Our target was a transcriptional regulator of the PadR-like family, from Eubacterium. Its sequence, possibly one domain of the protein, was: MMIQQCKSCQGKNLERFIQPIILSILKQESEINGYAIIKKIGSYATFEGQSPDPTGVYRYLKQMAERGLIESSEAGRERRYSITPEGRHCLGNWRETLEEYQNRIRELCEELAQV

We started from this helical minibinder of 83 residues: SKSIDEIEEEIVQEMENIVASGNGLSAKDRKKLEKALQDRKKSKNKDKRLNIIMNAILESPFSDPSIKEELLKLLSKLFKVAQ

In silico complex, binder last:
């Protein structure tokens, strides 16, 4: 039986990391529209040059704006996004969380190799 | 394989076909799609044009879900090529 079709066995649930990537993009560049954000997400190594589902990214943008992590403005026919001070703080927390995750994943890999 | 420009034109053609047919499209959704198509023509920046099209597709509730599903497939194709 081939395991490569088992989604739980592959552990490729990277959509949870879209939030810190959006915050990183908006920390580097303010007042950019949603199309540009989705395109830039695809440039991150996490996604190996493939953009995530646009519907999902738009849902994250809406939720993050509601939480005050980013703000939007309307300029003509274009909604543009920028990071807030709260979003910058949240991005800092993500860096710490991801570093801890990296250590825990390394430890787990070592434990799995023992059996 | 298709370029970003070719996929954009494919999306535009499909939006125009949906507007012309009227099937499963409320007057509100028709007006939104028509406005997006007009606004796209006015924009000289490619990223702004594609943003206009993307917003029209993603923010419209469409009374017929098959219309939205078809447009979303084309939009996903656009982003696969953009990378």
């Amino acid at each position: 039986m081939m395991i490569q079709q088992c989604k739980s066995c592959q552990g490729k649930n990277l959509e949870r990391f879209i939030q810190p990537i959006i915050l990183s993009i908006l920390k580097q560049e303010s007042e950019i529209n949603g199309y540009a954000i989705i395109k830039k997400i695809g440039s991150y190594a996490t996604f190996e040059g493939q953009s995530p589902d646009p519907t999902g990214v738009y849902r994250y943008l809406k939720q993050m704006a509601e939480r005050g992590l980013i703000e939007s403005s309307e300029a003509g026919r274009e909604r543009r996004y920028s990071i807030t001070p709260e979003g910058r703080h949240c991005l800092g927390n993500w860096r710490e969380t991801l570093e801890e995750y990296q250590n825990r994943i390394r430890e787990l890999c070592e434990e799995l190799a023992q059996v | 394989s298709k370029s970003i420009d070719e996929i954009e034109e494919e999306i535009v053609q499909e939006m125009e076909n949906i507007v012309a047919s009227g099937n499963g499209l409320s007057a509100k959704d028709r007006k939104k799609l028509e406005k997006a198509l007009q606004d796209r023509k006015k924009s000289k920046n490619k990223d702004k044009r594609l943003n206009i099209i993307m917003n029209a597709i993603l923010e419209s509730p469409f009374s017929d879900p098959s219309i939205k599903e078809e447009l979303l497939k084309l939009l996903s194709k656009l982003f696969k090529v953009a990378q």

The site on the target included a helical surface around Y35, I38, P54 and Y58, along with N33 and the charged stretch R77, E78 and R79. All the complexes were modelled, so every outcome was a prediction rather than a measurement. Each candidate carried mutations, chosen by a script, in the best binder so far, which I'll call the incumbent.

## Candidate 1: A82->G

Near the binder's tail, A82 only grazed the target's Y35. A82->G probably made no difference to predicted binding, and the starting design stayed. Glycine held no lasting contact, so the lost methyl group had presumably contributed little.

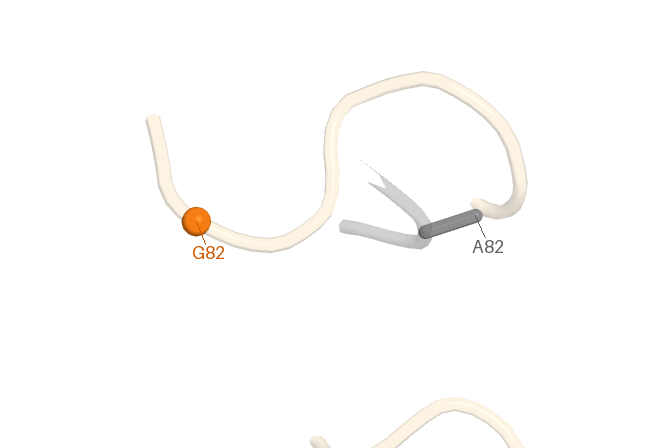
A82->G, with the old binder laid onto the new pose, the old side chain gray and the new orange; target residues, blue elsewhere, were too distant to draw. Throughout, dashed lines are the polar contacts of just the one model drawn; the text goes by what most predictions agree on, which may be fewer bonds.

## Candidate 2: D5->P and L50->I

The binder's D5 had no stable partner on the target, while its L50 rested on target Y35. Together, D5->P and L50->I had no effect on modelled binding and were not kept. Isoleucine still met Y35, apparently an adequate hydrophobic substitute, and binder S76 picked up a hydrogen bond to target D53.

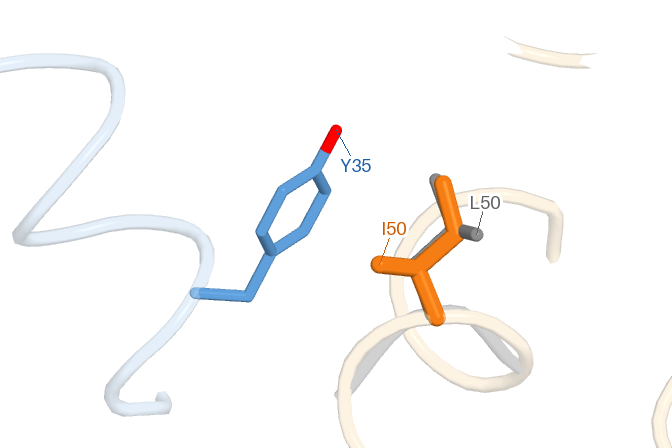
L50->I beside the target's Y35.

## Candidate 3: D47->S and M54->W

Binder D47 touched target Y35 and formed a salt bridge with K39, while binder M54 nestled against target G34, Y35 and I38. The double variant's predicted affinity decreased sharply. No reliable pose emerged, so I can't point to new contacts. Tryptophan may have been too bulky, but the lost charge could also have mattered.

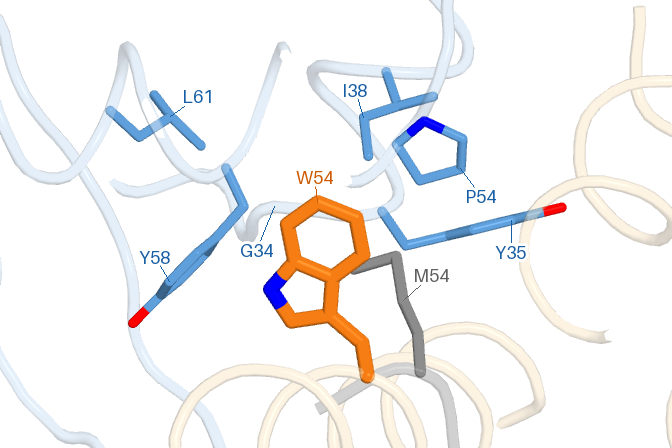
M54->W among the target's G34, Y35, I38, P54 and Y58.

## Candidate 4: F79->Y

On the binder's fourth helix, F79 lay against target Y35, I38 and P54. F79->Y was expected to weaken binding severely, and the binder's placement became uncertain. Tyrosine added just a hydroxyl, which suggested that this hydrophobic patch tolerated polar groups poorly.

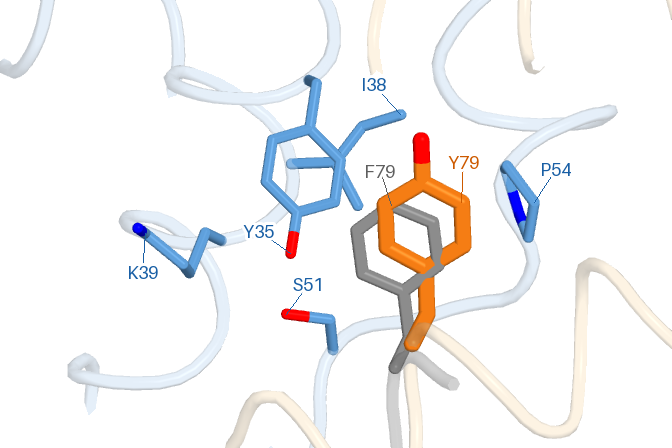
F79->Y with the target's Y35, I38, K39 and P54.

## Candidate 5: D39->Q and L58->Y

Binder D39 made a salt bridge with target R77, and binder L58 covered target P54, T55 and Y58. Where both mutations were made, computed affinity plunged. Without a trustworthy pose, the cause stayed open: a missing charge pair, an oversized ring, or both.

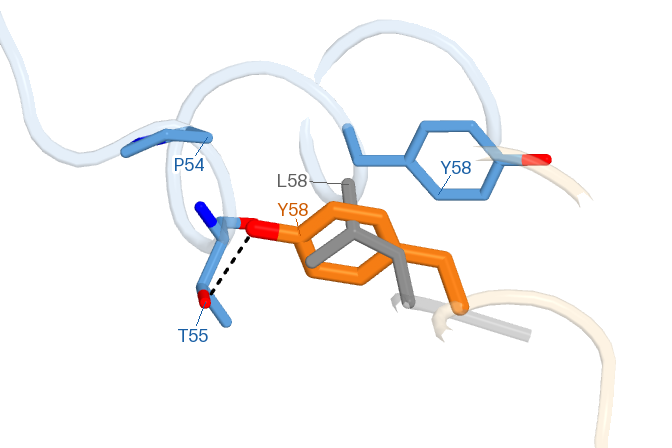
L58->Y facing the target's P54, T55 and Y58.

## Candidate 6: L78->F

L78, in the binder's fourth helix, just brushed target Y35. In the predictions, the L78->F form performed far worse than the incumbent and had no well-defined pose. So light a contact hardly explained the loss; perhaps the larger ring disturbed the packing nearby.

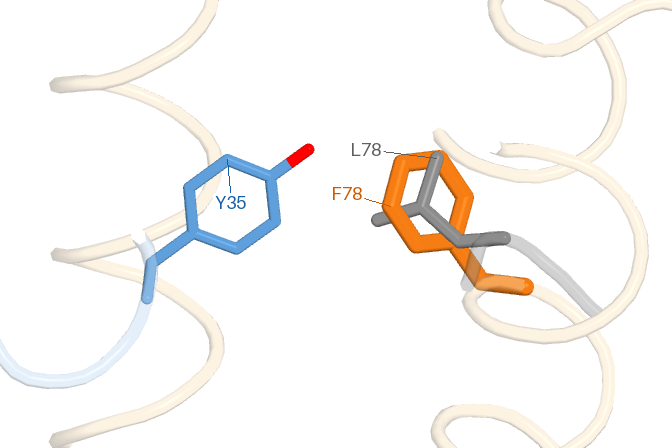
L78->F near the target's Y35.

## Candidate 7: F79->N

Here a small amide replaced the binder ring that sat on target Y35, I38 and P54. F79->N probably impaired binding greatly, according to the model, which could not place the binder securely. As with tyrosine, polarity seemed unwelcome, and asparagine also offered much less surface for packing.

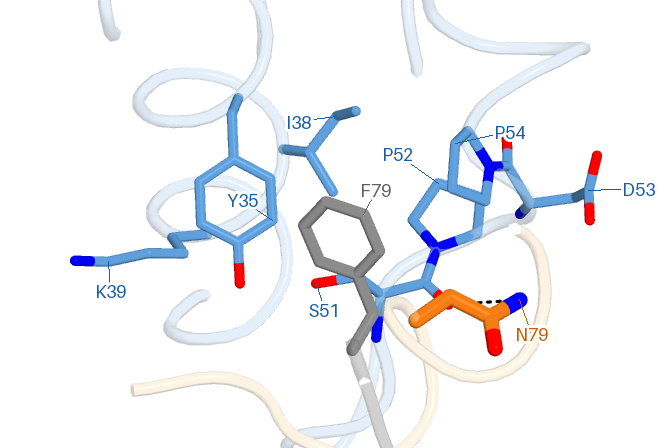
F79->N with the target's Y35, I38 and P54.

## Candidate 8: E59->R

On the binder's third helix, E59 touched target Y58 and paired with target R79. E59->R weakened predicted binding. The arginine still reached Y58, but it now set a positive charge beside R79, so attraction had likely turned into repulsion.

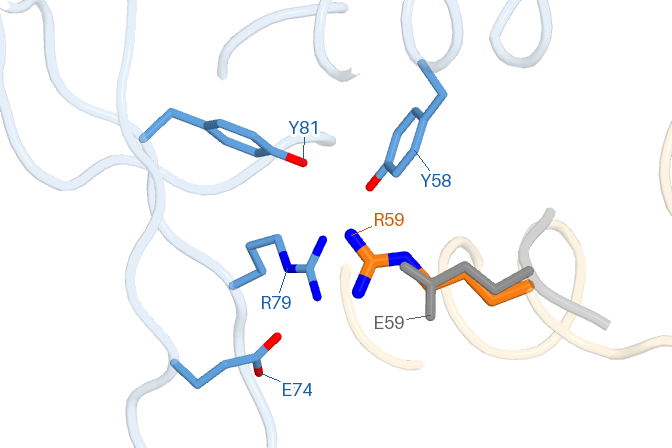
E59->R near the target's Y58 and R79.

## Candidate 9: S76->R

Back on the fourth helix, binder S76 made only glancing contact with target P54. The S76->R variant's predicted affinity increased, and it became the incumbent. Arginine leaned on P54 and formed a salt bridge with target D53. Its length and its charge both plausibly helped.

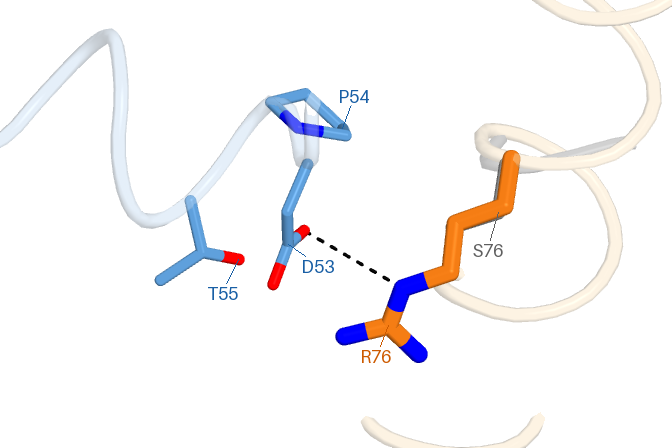
S76->R beside the target's D53, P54 and T55.

## Candidate 10: K35->G

In the binder's second helix, K35 held a positive charge close to the target's positive R77. K35->G was expected to leave binding as it was, and was not retained. The glycine backbone hydrogen-bonded to R77, which also gained contacts with binder I52 and N55. Glycine's tendency to loosen helices may have cancelled those gains.

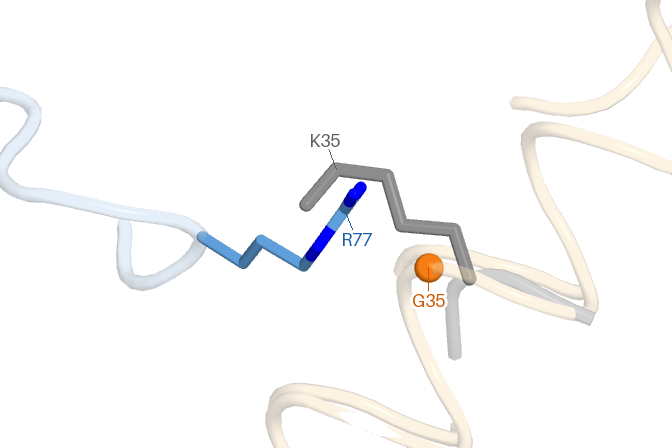
K35->G next to the target's R77.

## Candidate 11: R76->F

Binder R76 bridged to target D53 and rested against P54. Where R76->F was made, modelled affinity slipped. Phenylalanine touched both target residues, and binder F79 gained a contact with target K39, but the salt bridge was gone. That suggested bulk could not substitute for charge here.

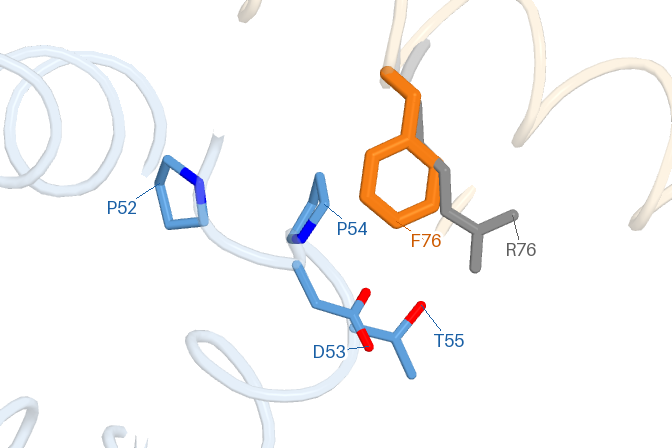
R76->F with the target's D53 and P54.

## Candidate 12: N51->M and L58->I

Binder N51 touched target N33 and Y35, hydrogen-bonding to the Y35 backbone, and binder L58 lay across target P54, T55 and Y58. The doubly mutated form was predicted to perform far worse than the incumbent, with no dependable pose. Methionine may have left the target backbone without a polar partner, although isoleucine's different branching could have contributed.

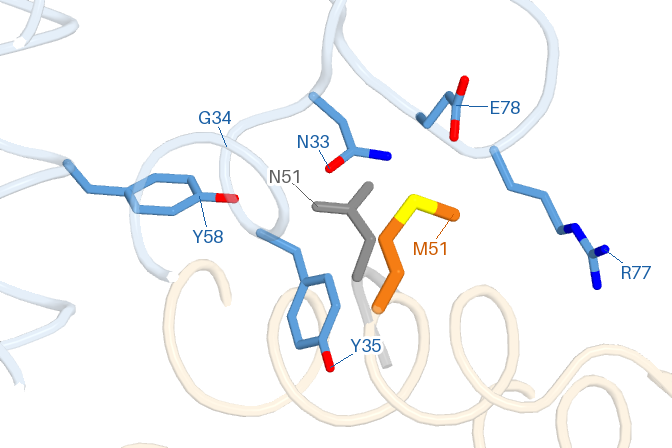
N51->M near the target's N33, G34 and Y35.

## Candidate 13: K48->P and F79->Q

Binder K48 leaned on target E78, and binder F79 occupied the target patch of Y35, I38 and P54. Judging by the prediction, K48->P with F79->Q probably impaired binding severely. The pose was unresolved. A polar residue at 79 fitted the earlier losses, but proline could equally have distorted the third helix.

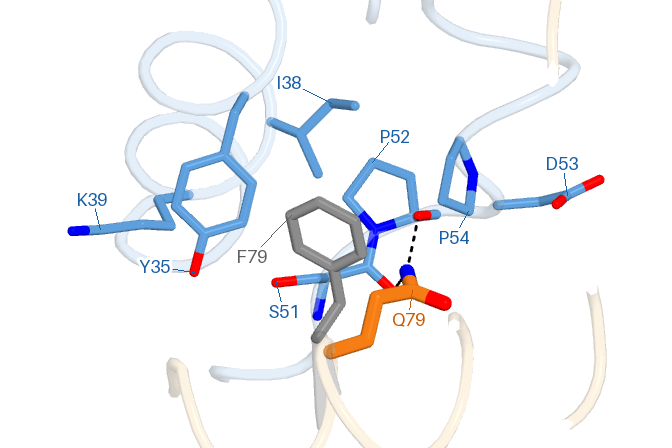
F79->Q among the target's Y35, I38 and P54.

## Candidate 14: N51->L and M54->Y

These binder positions were a helical turn apart, with N51 against target N33 and Y35, and M54 against target G34, Y35 and I38. N51->L with M54->Y greatly weakened computed binding, leaving no credible pose. Again, a nonpolar residue at 51 or a large ring at 54 might have been responsible; neither was tested alone.

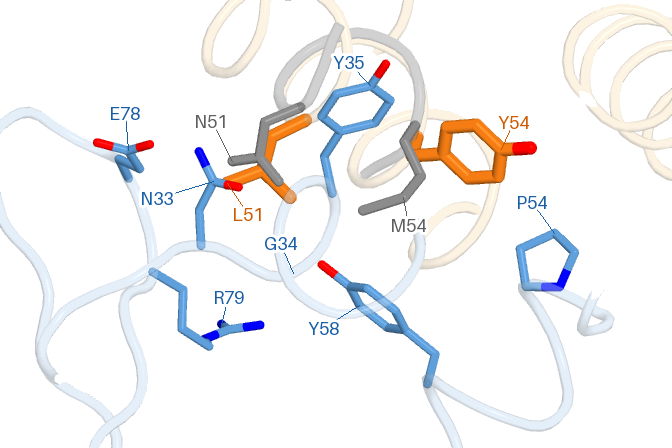
N51->L and M54->Y, laid onto the earlier design's pose, with the target's N33, G34, Y35 and Y58.

## Candidate 15: N51->D and N55->I

Binder N51 sat by target N33 and bonded to the Y35 backbone, while binder N55 scarcely reached target Y58. This variant's predicted affinity increased, and both mutations were carried forward.

Aspartate hydrogen-bonded to the backbones of target G34, Y35 and R79, despite the nearby negative charge of E78. Isoleucine settled against target E78 and R79. Among other shifts, binder I52 gained contact with target R77, while binder L58 lost target P54. A carboxylate is a good acceptor for backbone NH groups, which offered a likely explanation, but this comparison could not divide the credit.

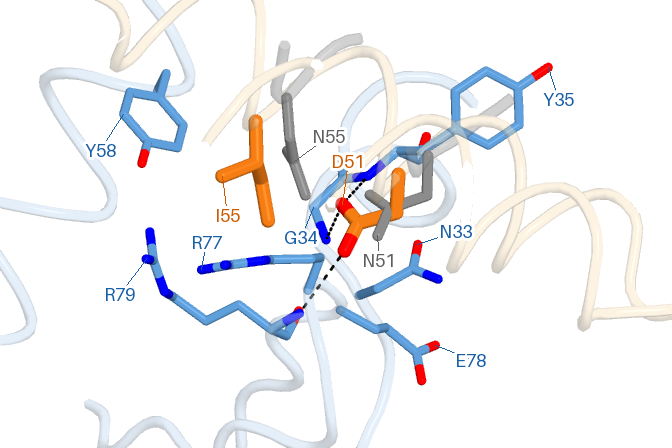
N51->D and N55->I with the target's N33, G34, Y35, E78 and R79.

## Candidate 16: K32->E

K32, on the binder's second helix, had no persistent contact with the target. K32->E was expected to improve binding, and this candidate became the incumbent. Glutamate formed a salt bridge with target R77, the probable source of the gain, even though binder K35 now sat near that arginine too.

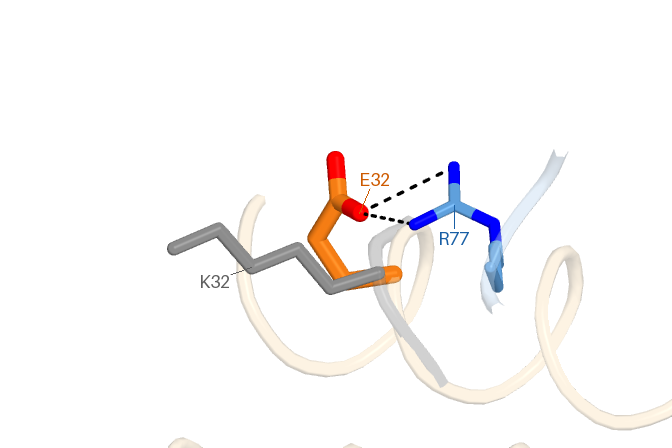
K32->E beside the target's R77.

## Candidate 17: E32->R

Next came a charge reversal at binder E32, the partner of target R77. Where E32->R was made, predicted affinity fell. Arginine found no steady partner, and binder R76 also lost its packing against target D53. With both lysine and arginine trailing glutamate, position 32 appeared to prefer a negative charge.

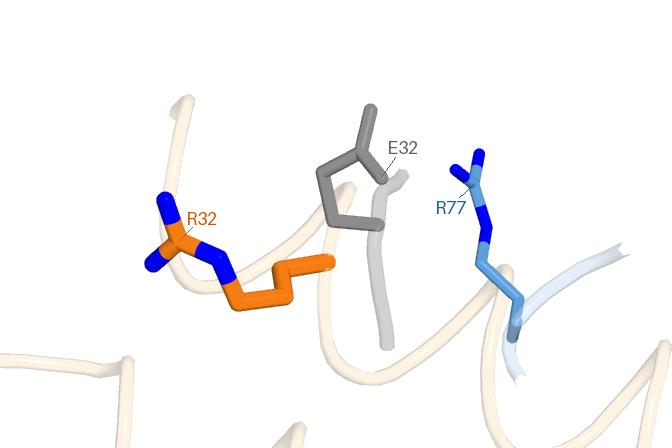
E32->R with the target's R77.

## Candidate 18: K48->R and I55->N

Binder K48 touched target E78, and binder I55 lay against target E78 and R79. In the model, the form with both mutations performed on a par with the incumbent, which stayed. Arginine gained a salt bridge to E78 but approached the target's positive R80, while asparagine hydrogen-bonded to the backbone of target R77. This hinted that isoleucine at 55 was dispensable, though the two mutations might have offset each other.

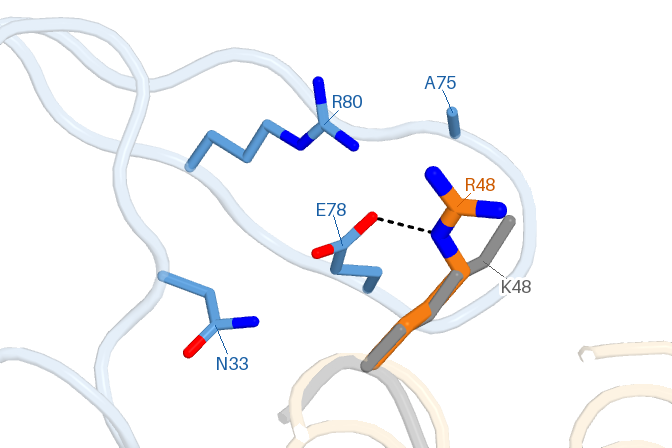
K48->R near the target's E78 and R80.

## The final design

The best design was candidate 16, carrying K32->E, N51->D, N55->I and S76->R. It was predicted to bind far better than the starting design, and its interface was modelled with confidence.

Its sequence was: SKSIDEIEEEIVQEMENIVASGNGLSAKDRKELEKALQDRKKSKNKDKRLDIIMIAILESPFSDPSIKEELLKLLRKLFKVAQ

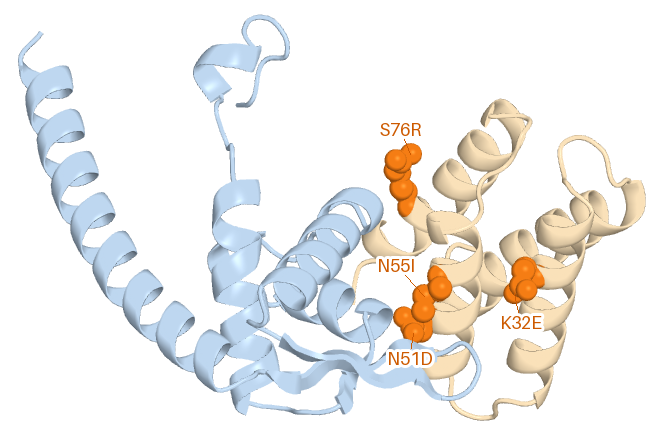
The whole final complex, with the target pale blue, the binder pale orange and the side chains that differed from the start as orange spheres.

So what did this target want? The predictions favored a hydrophobic core, with binder M54 and F79 against target Y35 and I38, and binder L58 against target Y58. Beside that core, they favored a small hydrogen-bond acceptor at binder position 51, aspartate in the best design, to meet the target's backbone. Binder position 50 accepted either leucine or isoleucine.

Around the edges, they favored complementary charges: binder E32 and D39 for target R77, binder E59 for target R79, and binder R76 for target D53.

On the binder, they argued against polar replacements for F79, phenylalanine at 78, positive charges at 32 or 59, and giving up the charge at 76. Large rings at 54 or 58, nonpolar residues at 51 and proline at 48 also looked risky, although that evidence came only from paired mutations.